# Fitting a nanobody to a sterol carrier protein

The surface this nanobody covers is made of two helical stretches and the short strand and loops between them. It offers exposed hydrophobic side chains, a few acidic ones, and backbone groups available for hydrogen bonding. It belongs to a sterol carrier protein from Roseobacteraceae.

Target sequence: MTKPTLEEMTAEMRKRVGEDSGFGHTVKFNFGDDGVIFIDAKNVPHVVSNEDNDAETIVNIKFGDFCKISDGSKDPTEAFMAGRMTIDGNVDAGWKLGSIIGPDRA

Starting nanobody (VHH): EVQLQASGGGFVQPGGSLRLSCAASGATFRIVASGWFRQAPGKEREFVSAIIKLSYITHYYADSVKGRFTISRDNSKNTVYLQMNSLRAEDTATYYCAWVIYDPDGKLLKYWGQGTQVTVSS

The predicted pose of the binder on its target:
């Protein structure tokens, strides 16, 4: 399967997050030079965009690793323990977001 | 400074069991994760198991070890354990413990222990 673009992955995250997940936080995935995915799940309807806004929580990870975690081929726990994924700010919120946007989540 | 001491490795026959320990010593810190990786000669280091301690405690296992390995933690001793049952030749590796510690500002600090050798003879 071809690697998704940032735009394609952003559309997928918008689909998984939905309009009202109950999450209650803002999170930004920071891919460095590859851009960002910003999620405002504090307000309803939720917003998912590529704008580099401030967020309560920042998850730092390479875009390629994010995509592999998103499709289930890489374990986010492994990335976190290895230091390839870090969470700045509200660590609990950043971790909980994985249950909302993960490949096997409702 | 946090230091990790891993122990419990050894030589075991296929089907046997070993229990690895990894004790942390040093400054007071908030521990958010403890776990194990392993590396066989000529292979990339691979994830084995972890305990994530955030809002609640969750246990994680690599598919290759599910049902055979059990991770646990003794908070009073700052020690994480890996119980390895039904060992196979492919479990032969150097096992490394890792701890993830966050300071109050959310800065990630990661520590690796020295490896402990597990050899499963066929």
């Amino acid at each position: 399967m071809t690697k998704p673009t940032l735009e394609e992955m952003t559309a997928e995250m918008r689909k998984r997050v939905g309009e009202d997940s109950g999450f209650g936080h803002t999170v930004k995935f920071n891919f460095g030079d590859d851009g960002v995915i910003f999620i405002d799940a504090k307000n309803v309807p939720h917003v998912v965009s590529n704008e580099d806004n401030d967020a309560e929580t920042i998850v730092n990870i390479k875009f390629g690793d994010f995509c592999k975690i998103s499709d289930g081929s890489k374990d986010p726990t492994e990335a976190f323990m290895a230091g390839r994924m870090t969470i700045d700010g509200n660590v609990d919120a950043g971790w909980k977001l994985g249950s909302i946007i993960g490949p096997d989540r409702a | 400074e946090v230091q990790l001491q891993a122990s419990g490795g050894g030589f075991v026959q296929p089907g046997g069991s070993l229990r690895l320990s990894c004790a942390a010593s040093g400054a007071t810190f908030r521990i958010v994760a403890s776990g194990w990786f392993r590396q066989a000669p000529g292979k990339e280091r691979e994830f084995v198991s972890a305990i994530i301690k955030l809002s609640y405690i969750t246990h994680y296992y690599a598919d290759s070890v599910k049902g055979r390995f059990t991770i646990s933690r003794d908070n009073s001793k700052n020690t994480v354990y890996l119980q390895m049952n039904s060992l196979r030749a492919e479990d032969t590796a150097t096992y490394y413990c890792a701890w993830v510690i966050y300071d109050p500002d959310g800065k990630l600090l990661k520590y690796w222990g020295q490896g402990t050798q597990v050899t499963v003879s066929s």

Every structure and binding verdict here is computed, not measured. Numbering runs sequentially along each chain, with no antibody scheme. Mutations are always in the binder, and each candidate is made from the current lead and compared with it. At first, the lead is the starting nanobody.

## The hydrophobic face and its edge

Q: Candidate 1 is V100→L, in CDR3, where valine rests against target F80 and M81. Is binding predicted to improve?

A: No, it is on a par, so valine stays. Leucine touches the same two residues, and its extra carbon seems to add little.

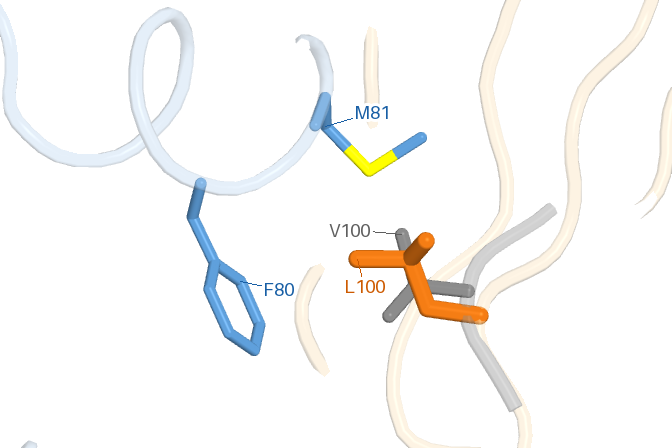
V100→L beside target F80 and M81, with the old side chain gray, the new one orange and target residues blue. Only one of the repeated predictions is pictured each time, with dashes for its possible hydrogen bonds; the description keeps to bonds found in a majority of the models.

Q: Candidate 2 is L108→T, at a CDR3 position with no steady target contact. Would you call it affinity-enhancing, affinity-reducing or affinity-neutral?

A: Affinity-enhancing in the prediction, and it becomes the current lead. T108 meets target F80, I87 and V91, and hydrogen-bonds to the I87 backbone through both its side chain and its own backbone. Binder Y102 and G106 now reach target G89, and binder K107 reaches target D88. Threonine's hydroxyl and its liking for extended backbone probably help seat the loop along the target strand.

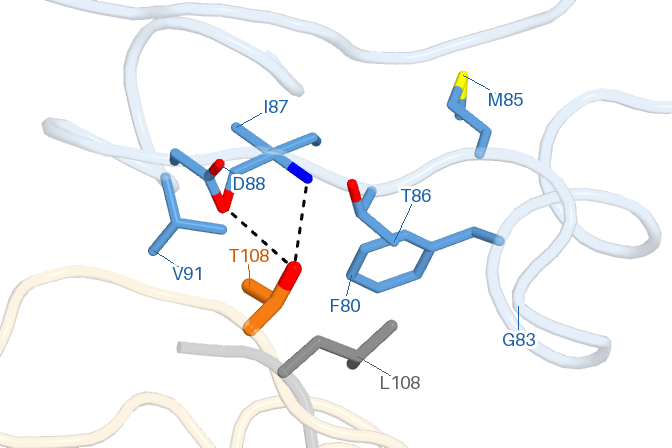
L108→T with target F80, T86, I87, D88 and V91.

Q: Candidate 3 is L54→I, in CDR2, where leucine lies against target V91, D92 and W95. Does it hold on more tightly?

A: Seemingly not; its modelled grip stays similar, and it is set aside. Isoleucine adds target F80 while binder I52 loses it, which may be an even trade.

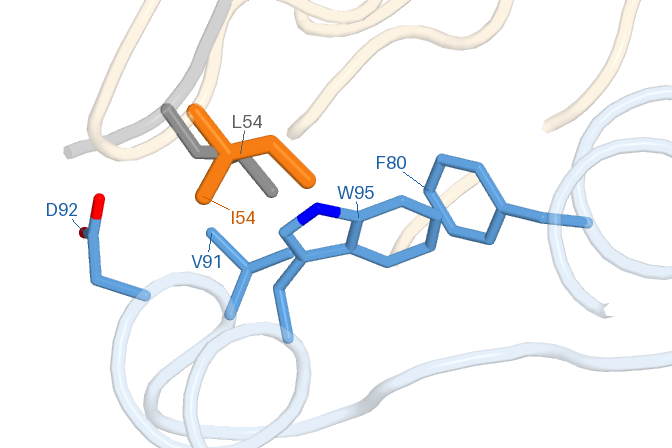
L54→I with target F80, V91, D92 and W95.

## CDR1, CDR2 and the CDR3 loop

Q: Candidate 4 is V32→A + I57→V + K107→R. V32 in CDR1 touches target F80, I57 in CDR2 has no steady partner, and K107 forms a salt bridge with target D88. Is this a weaker binder?

A: Yes, predicted weaker, so the lead stays. A32 hardly reaches F80, R107 only grazes D88, and V57 remains out of contact. The salt bridge from binder R30 to target D92 also goes. Lost packing and lost charge pairs could both contribute.

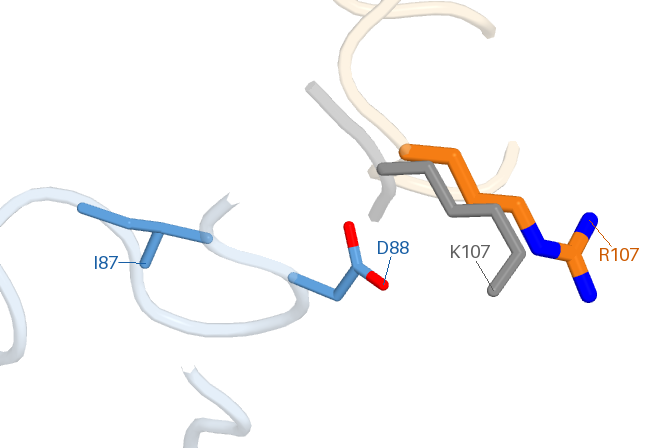
K107→R with target I87 and D88.

Q: Candidate 5 is S34→W + A98→M + K107→Y. S34 in CDR1 and A98 in CDR3 only brush target M81, while K107 pairs with target D88. Does binding improve?

A: No, predicted binding falls sharply and the candidate is dropped. No reliable pose emerges, so there are no contacts to read. Two larger side chains near M81 may cause crowding, and tyrosine cannot form a salt bridge.

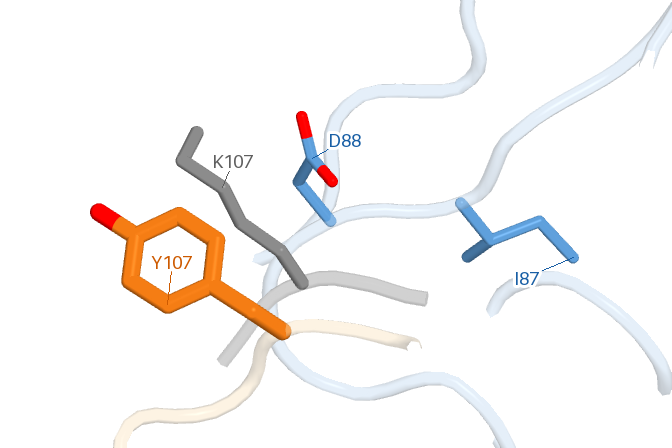
K107→Y with target I87 and D88.

Q: Candidate 6 is G35→E + Y102→R. G35 in CDR1 grazes target M81, and Y102 touches target G89 and V91, hydrogen-bonding to the G89 backbone. Enhancing, reducing or neutral?

A: Strongly affinity-reducing by prediction, and discarded. The pose is too uncertain to interpret. Burying glutamate beside methionine would be costly, though the arginine may share the blame.

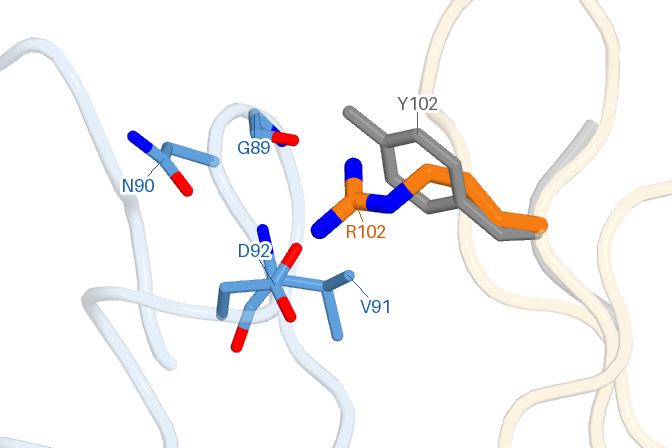
Y102→R, overlaid on the earlier design's pose, with target G89, N90, V91 and D92.

Q: Candidate 7 is V32→L, replacing the valine against target F80. Does it grip more tightly?

A: Seemingly not; its modelled grip loosens, and valine stays. L32 meets target V91 instead of F80. Binder I52 and T108 also lose F80, and binder K107 no longer lies against target D88. In this setting, the longer side chain may unsettle its neighbours.

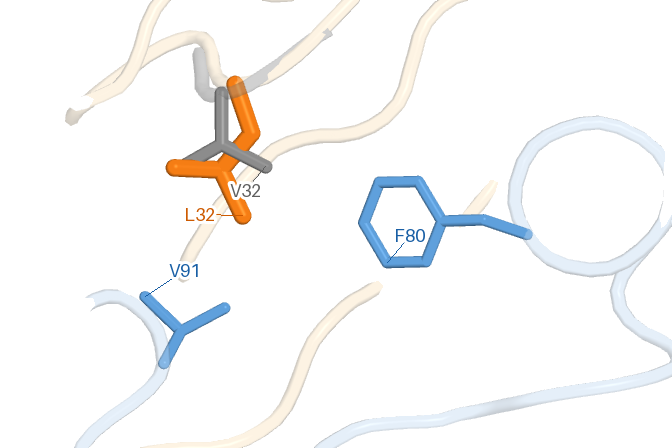
V32→L with target F80 and V91.

Q: Candidate 8 is A50→D + T108→H. A50 in CDR2 touches target M81, and T108 bonds to the target I87 backbone while touching F80 and V91. Does this weaken the binder?

A: Yes, the prediction is weaker, and the lead is unchanged. H108 touches target F80 and T86 but makes neither bond to I87, and binder Y102 shifts its hydrogen bond from G89 to I87. D50 still meets M81, placing a charge against a greasy side chain. Either mutation could be responsible.

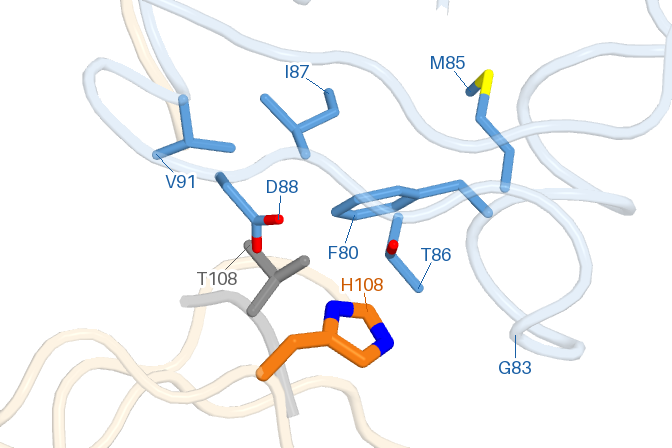
T108→H with target F80, T86, I87 and V91.

Q: Candidate 9 is L54→Y + A98→F + Y102→N. L54 contacts target V91, D92 and W95, A98 skims M81, and Y102 meets G89 and V91. Is binding improved?

A: No, it is predicted to decline steeply, and nothing is kept. With no trustworthy pose, we can only suspect that the two new rings lack room.

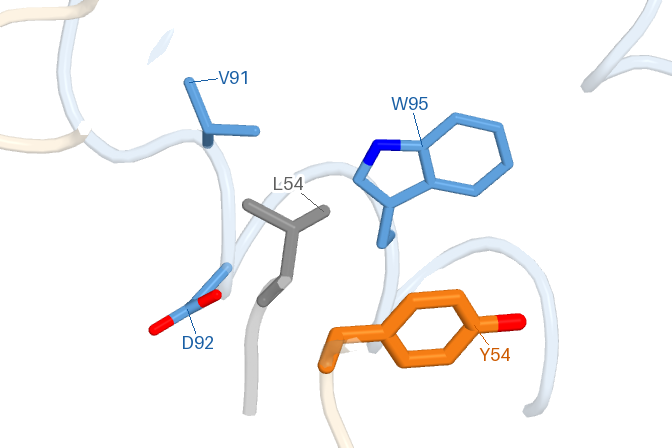
L54→Y with target V91, D92 and W95.

## The target's strand and glycine loops

Q: Candidate 10 is L54→I + G106→Y + K110→P. L54 sits against target V91, D92 and W95. In CDR3, G106 shares a backbone hydrogen bond with target G89, and K110 touches target A82. How would you classify its effect on affinity?

A: Predicted affinity-enhancing, and all three mutations enter the current lead. I54 adds target F80, Y106 keeps the backbone bond and leans on G89, and P110 rests on target G83. Binder framework W112 reaches A82, although K107 loses its salt bridge. Since L54→I alone was neutral, the gain may involve covering the two glycines, whose lack of side chains allows a close approach.

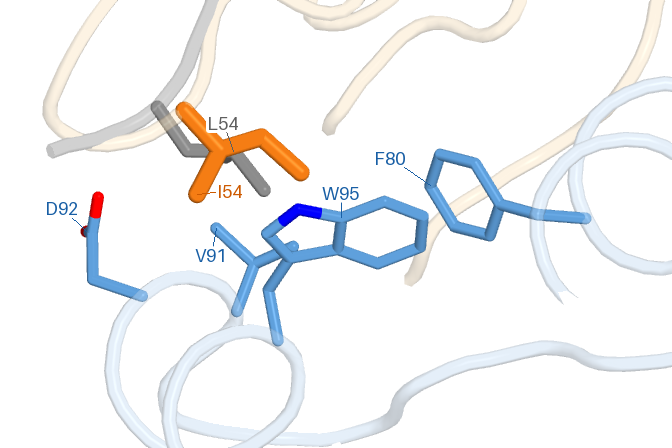
L54→I with target F80, V91, D92 and W95.

Q: Candidate 11 is A50→G + Y102→V + Y106→Q. A50 touches target M81, Y102 bonds to the G89 backbone and touches V91, and Y106 bonds to and covers G89. Is the hold tighter?

A: Seemingly not; the predicted hold is similar, and the lead stands. G50 hardly meets M81, and V102 keeps only V91. Q106 preserves both G89 contacts, while binder T108 regains packing against target I87. These shifts may offset one another, but neither tyrosine appears indispensable.

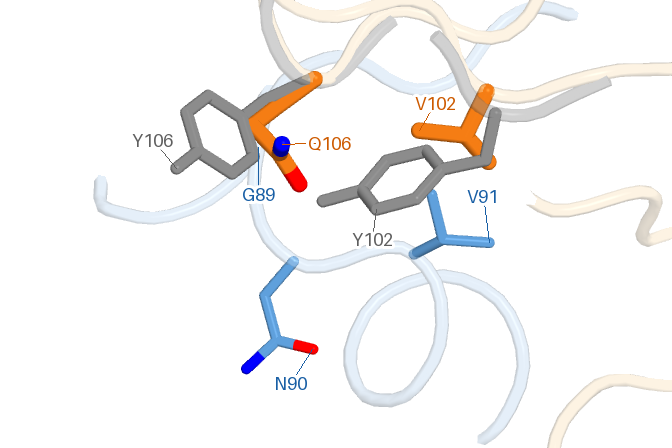
Y106→Q and Y102→V with target G89, N90 and V91.

Q: Candidate 12 is Y56→D + Y102→H + T108→V. Y56 in CDR2 has no steady contact, Y102 meets target G89 and V91, and T108 bonds twice to the target I87 backbone. Is the binder weaker?

A: Yes, far weaker by prediction, so it is not kept. V108 touches F80, I87 and V91 but makes neither hydrogen bond. H102 loses the G89 bond, and D56 stays out of contact. Valine resembles threonine without the hydroxyl, and candidate 11 tolerated losing the G89 bond, so position 108 is a leading suspect, though it is not isolated.

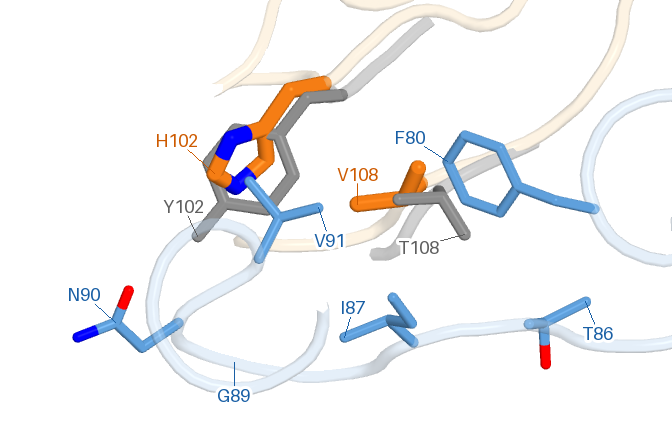
T108→V and Y102→H with target F80, I87, G89 and V91.

Q: Candidate 13 is Y106→L, replacing the tyrosine that covers target G89 and shares a backbone bond with it. Does binding improve?

A: No, computed binding is on a par, and tyrosine stays. Leucine keeps both contacts, and binder K107 regains its salt bridge to target D88 without an overall gain. Position 106 evidently needs no ring.

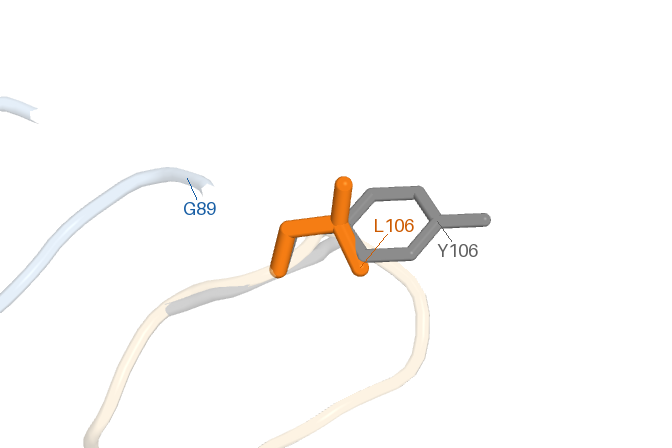
Y106→L with target G89.

## Around target D92 and W95

Q: Candidate 14 is I54→W + K107→T. I54 nestles among target F80, V91, D92 and W95, and K107 lies against target D88. Does affinity rise, fall or hold steady?

A: Predicted affinity falls a long way, and the lead remains. T107 keeps D88 and adds hydrogen bonds to target T86 and the I87 backbone. However, W54 loses D92, binder S55 loses its backbone bond to D92, and binder A33 and Y106 lose packing. The tryptophan may be too bulky, echoing the tyrosine in candidate 9, though neither ring was tried alone.

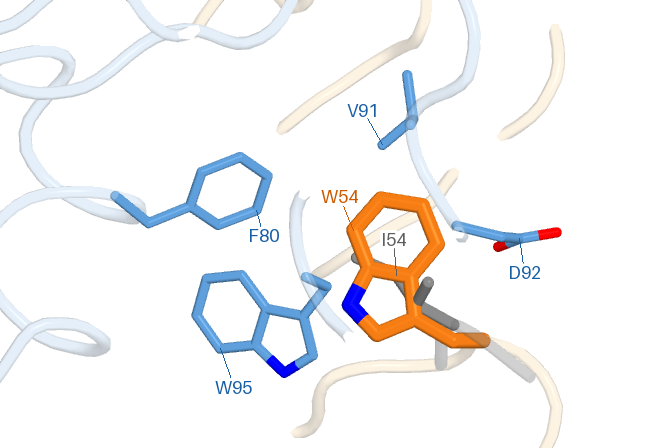
I54→W with target F80, V91, D92 and W95.

Q: Candidate 15 is R30→Y + S34→D + Y102→F. R30 in CDR1 forms a salt bridge with target D92, S34 grazes M81, and Y102 meets G89 and V91. Does it cling more tightly?

A: Seemingly not; the modelled grip loosens, and it is dropped. Y30 finds no steady partner, and F102, lacking a hydroxyl, keeps only V91. D34 still just skims M81. The lost salt bridge and a new charge near the hydrophobic face are both plausible costs.

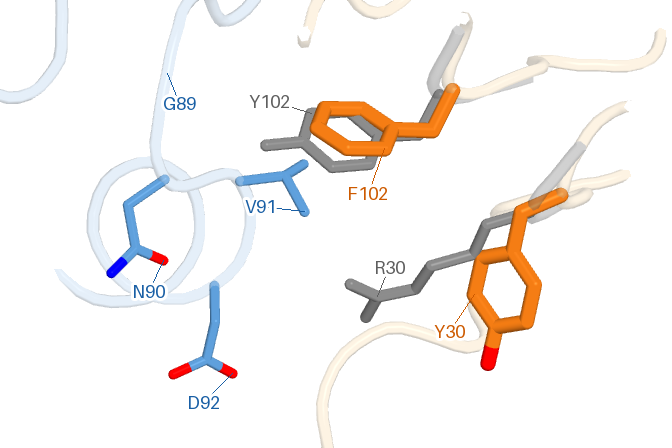
Y102→F and R30→Y with target G89, N90, V91 and D92.

Q: Candidate 16 is S34→D + S55→L + Y106→P. S34 brushes target M81, S55 in CDR2 hydrogen-bonds to D92, and Y106 bonds to and covers G89. Is binding weakened?

A: Yes, it is predicted to weaken, and the lead holds. L55 touches target D92 and K96 without hydrogen bonds. P106 retains the backbone bond but no longer covers G89. D34, still barely in contact, is shared with candidate 15 and could contribute to both declines.

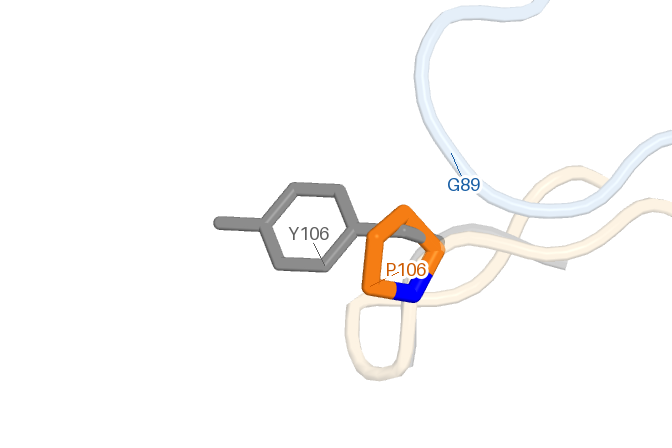
Y106→P with target G89.

## Target V91 and the turn of CDR3

Q: Candidate 17 is V32→L + Y102→Q. V32 touches target F80, while Y102 touches V91 and bonds to the G89 backbone. Does binding improve over the current lead?

A: Yes, predicted binding improves, and this becomes the current lead. L32 spans F80 and V91, while Q102 keeps the G89 bond and gives up V91. Binder K107 regains its salt bridge, and T108 trades its backbone bond with target I87 for one with D88. V32→L hurt in candidate 7, so the slimmer glutamine may make room for leucine. However, the lead has also changed since then, and Y102→Q was never tried alone.

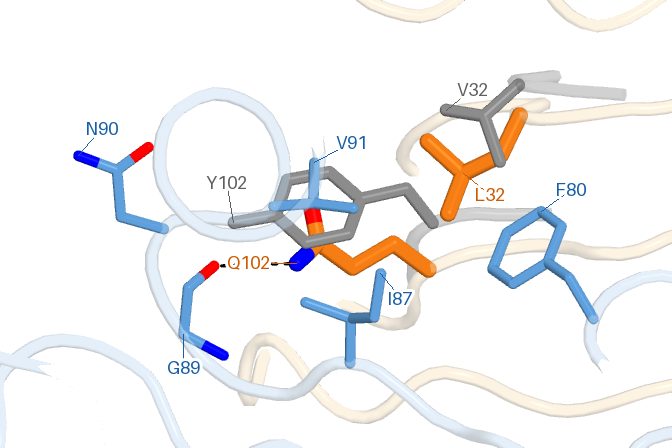
Y102→Q and V32→L with target F80, I87, G89 and V91.

Q: Candidate 18 is K53→N + P104→S + K107→R. K53 in CDR2 and P104 in CDR3 have no steady contacts, while K107 pairs with target D88. Enhancing, reducing or neutral?

A: Affinity-neutral in the model, and not adopted. N53 and S104 remain out of contact. R107 touches D88 without a salt bridge, suggesting that this charge pair is dispensable.

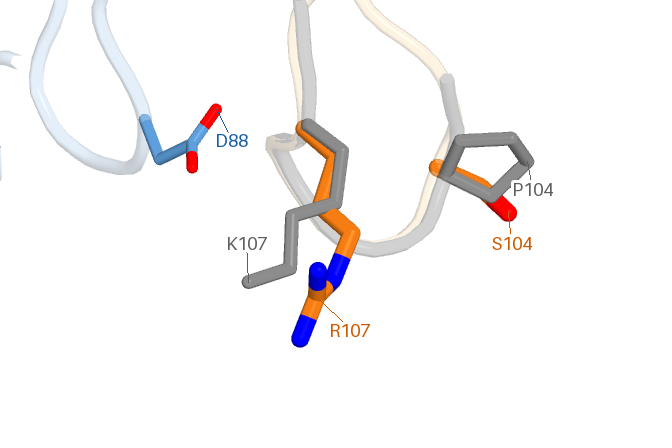
K107→R and P104→S with target D88.

Q: Candidate 19 is D103→N, at a CDR3 position without a steady target contact. Does it hold more tightly?

A: Seemingly not; the predicted grip stays similar, and aspartate stays. Asparagine finds no partner either, which probably explains why removing the charge matters little.

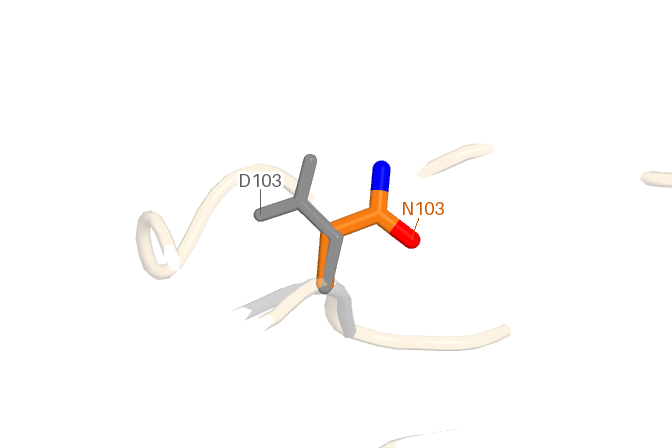
D103→N, with no target residue near enough to be drawn.

## The whole interface

The best design is candidate 17, carrying V32→L + L54→I + Y102→Q + G106→Y + L108→T + K110→P. It is predicted to bind far better than the start, with moderate confidence in the modelled interface.

Final nanobody: EVQLQASGGGFVQPGGSLRLSCAASGATFRILASGWFRQAPGKEREFVSAIIKISYITHYYADSVKGRFTISRDNSKNTVYLQMNSLRAEDTATYYCAWVIQDPDYKTLPYWGQGTQVTVSS

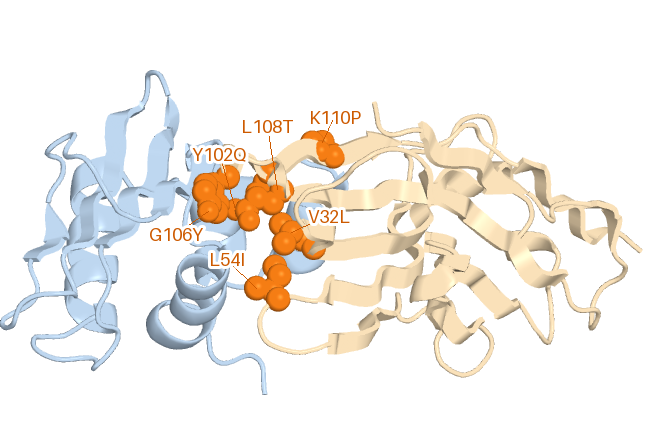
The final complex, with the target pale blue, the binder pale orange and side chains that differ from the start as orange spheres.

What does this target want? The predictions favor modest hydrophobic side chains over target F80, M81, V91 and W95, supplied by binder L32, A33, A50, I52, I54 and V100. Framework F37, F47, Y60 and W112 extend the cover along the target helix from T77 to A82.

Along the target strand, they favor threonine at binder 108, the only mutation that helped on its own, with its hydroxyl bonded to the I87 backbone. At target G89 they favor a hydrogen-bonding glutamine at 102, paired with leucine at 32, and a covering side chain at 106, where tyrosine, leucine or glutamine can serve. Binder P110 covers target G83. Binder R30 seems worth keeping opposite target D92, whereas the salt bridge from K107 to target D88 looks optional.

The predictions discourage bulk or negative charge near target M81 at binder 34, 35, 50 and 98, aromatic rings at 54, and replacing T108. Those warnings come from combined mutations, so they mark likely hazards without establishing single causes.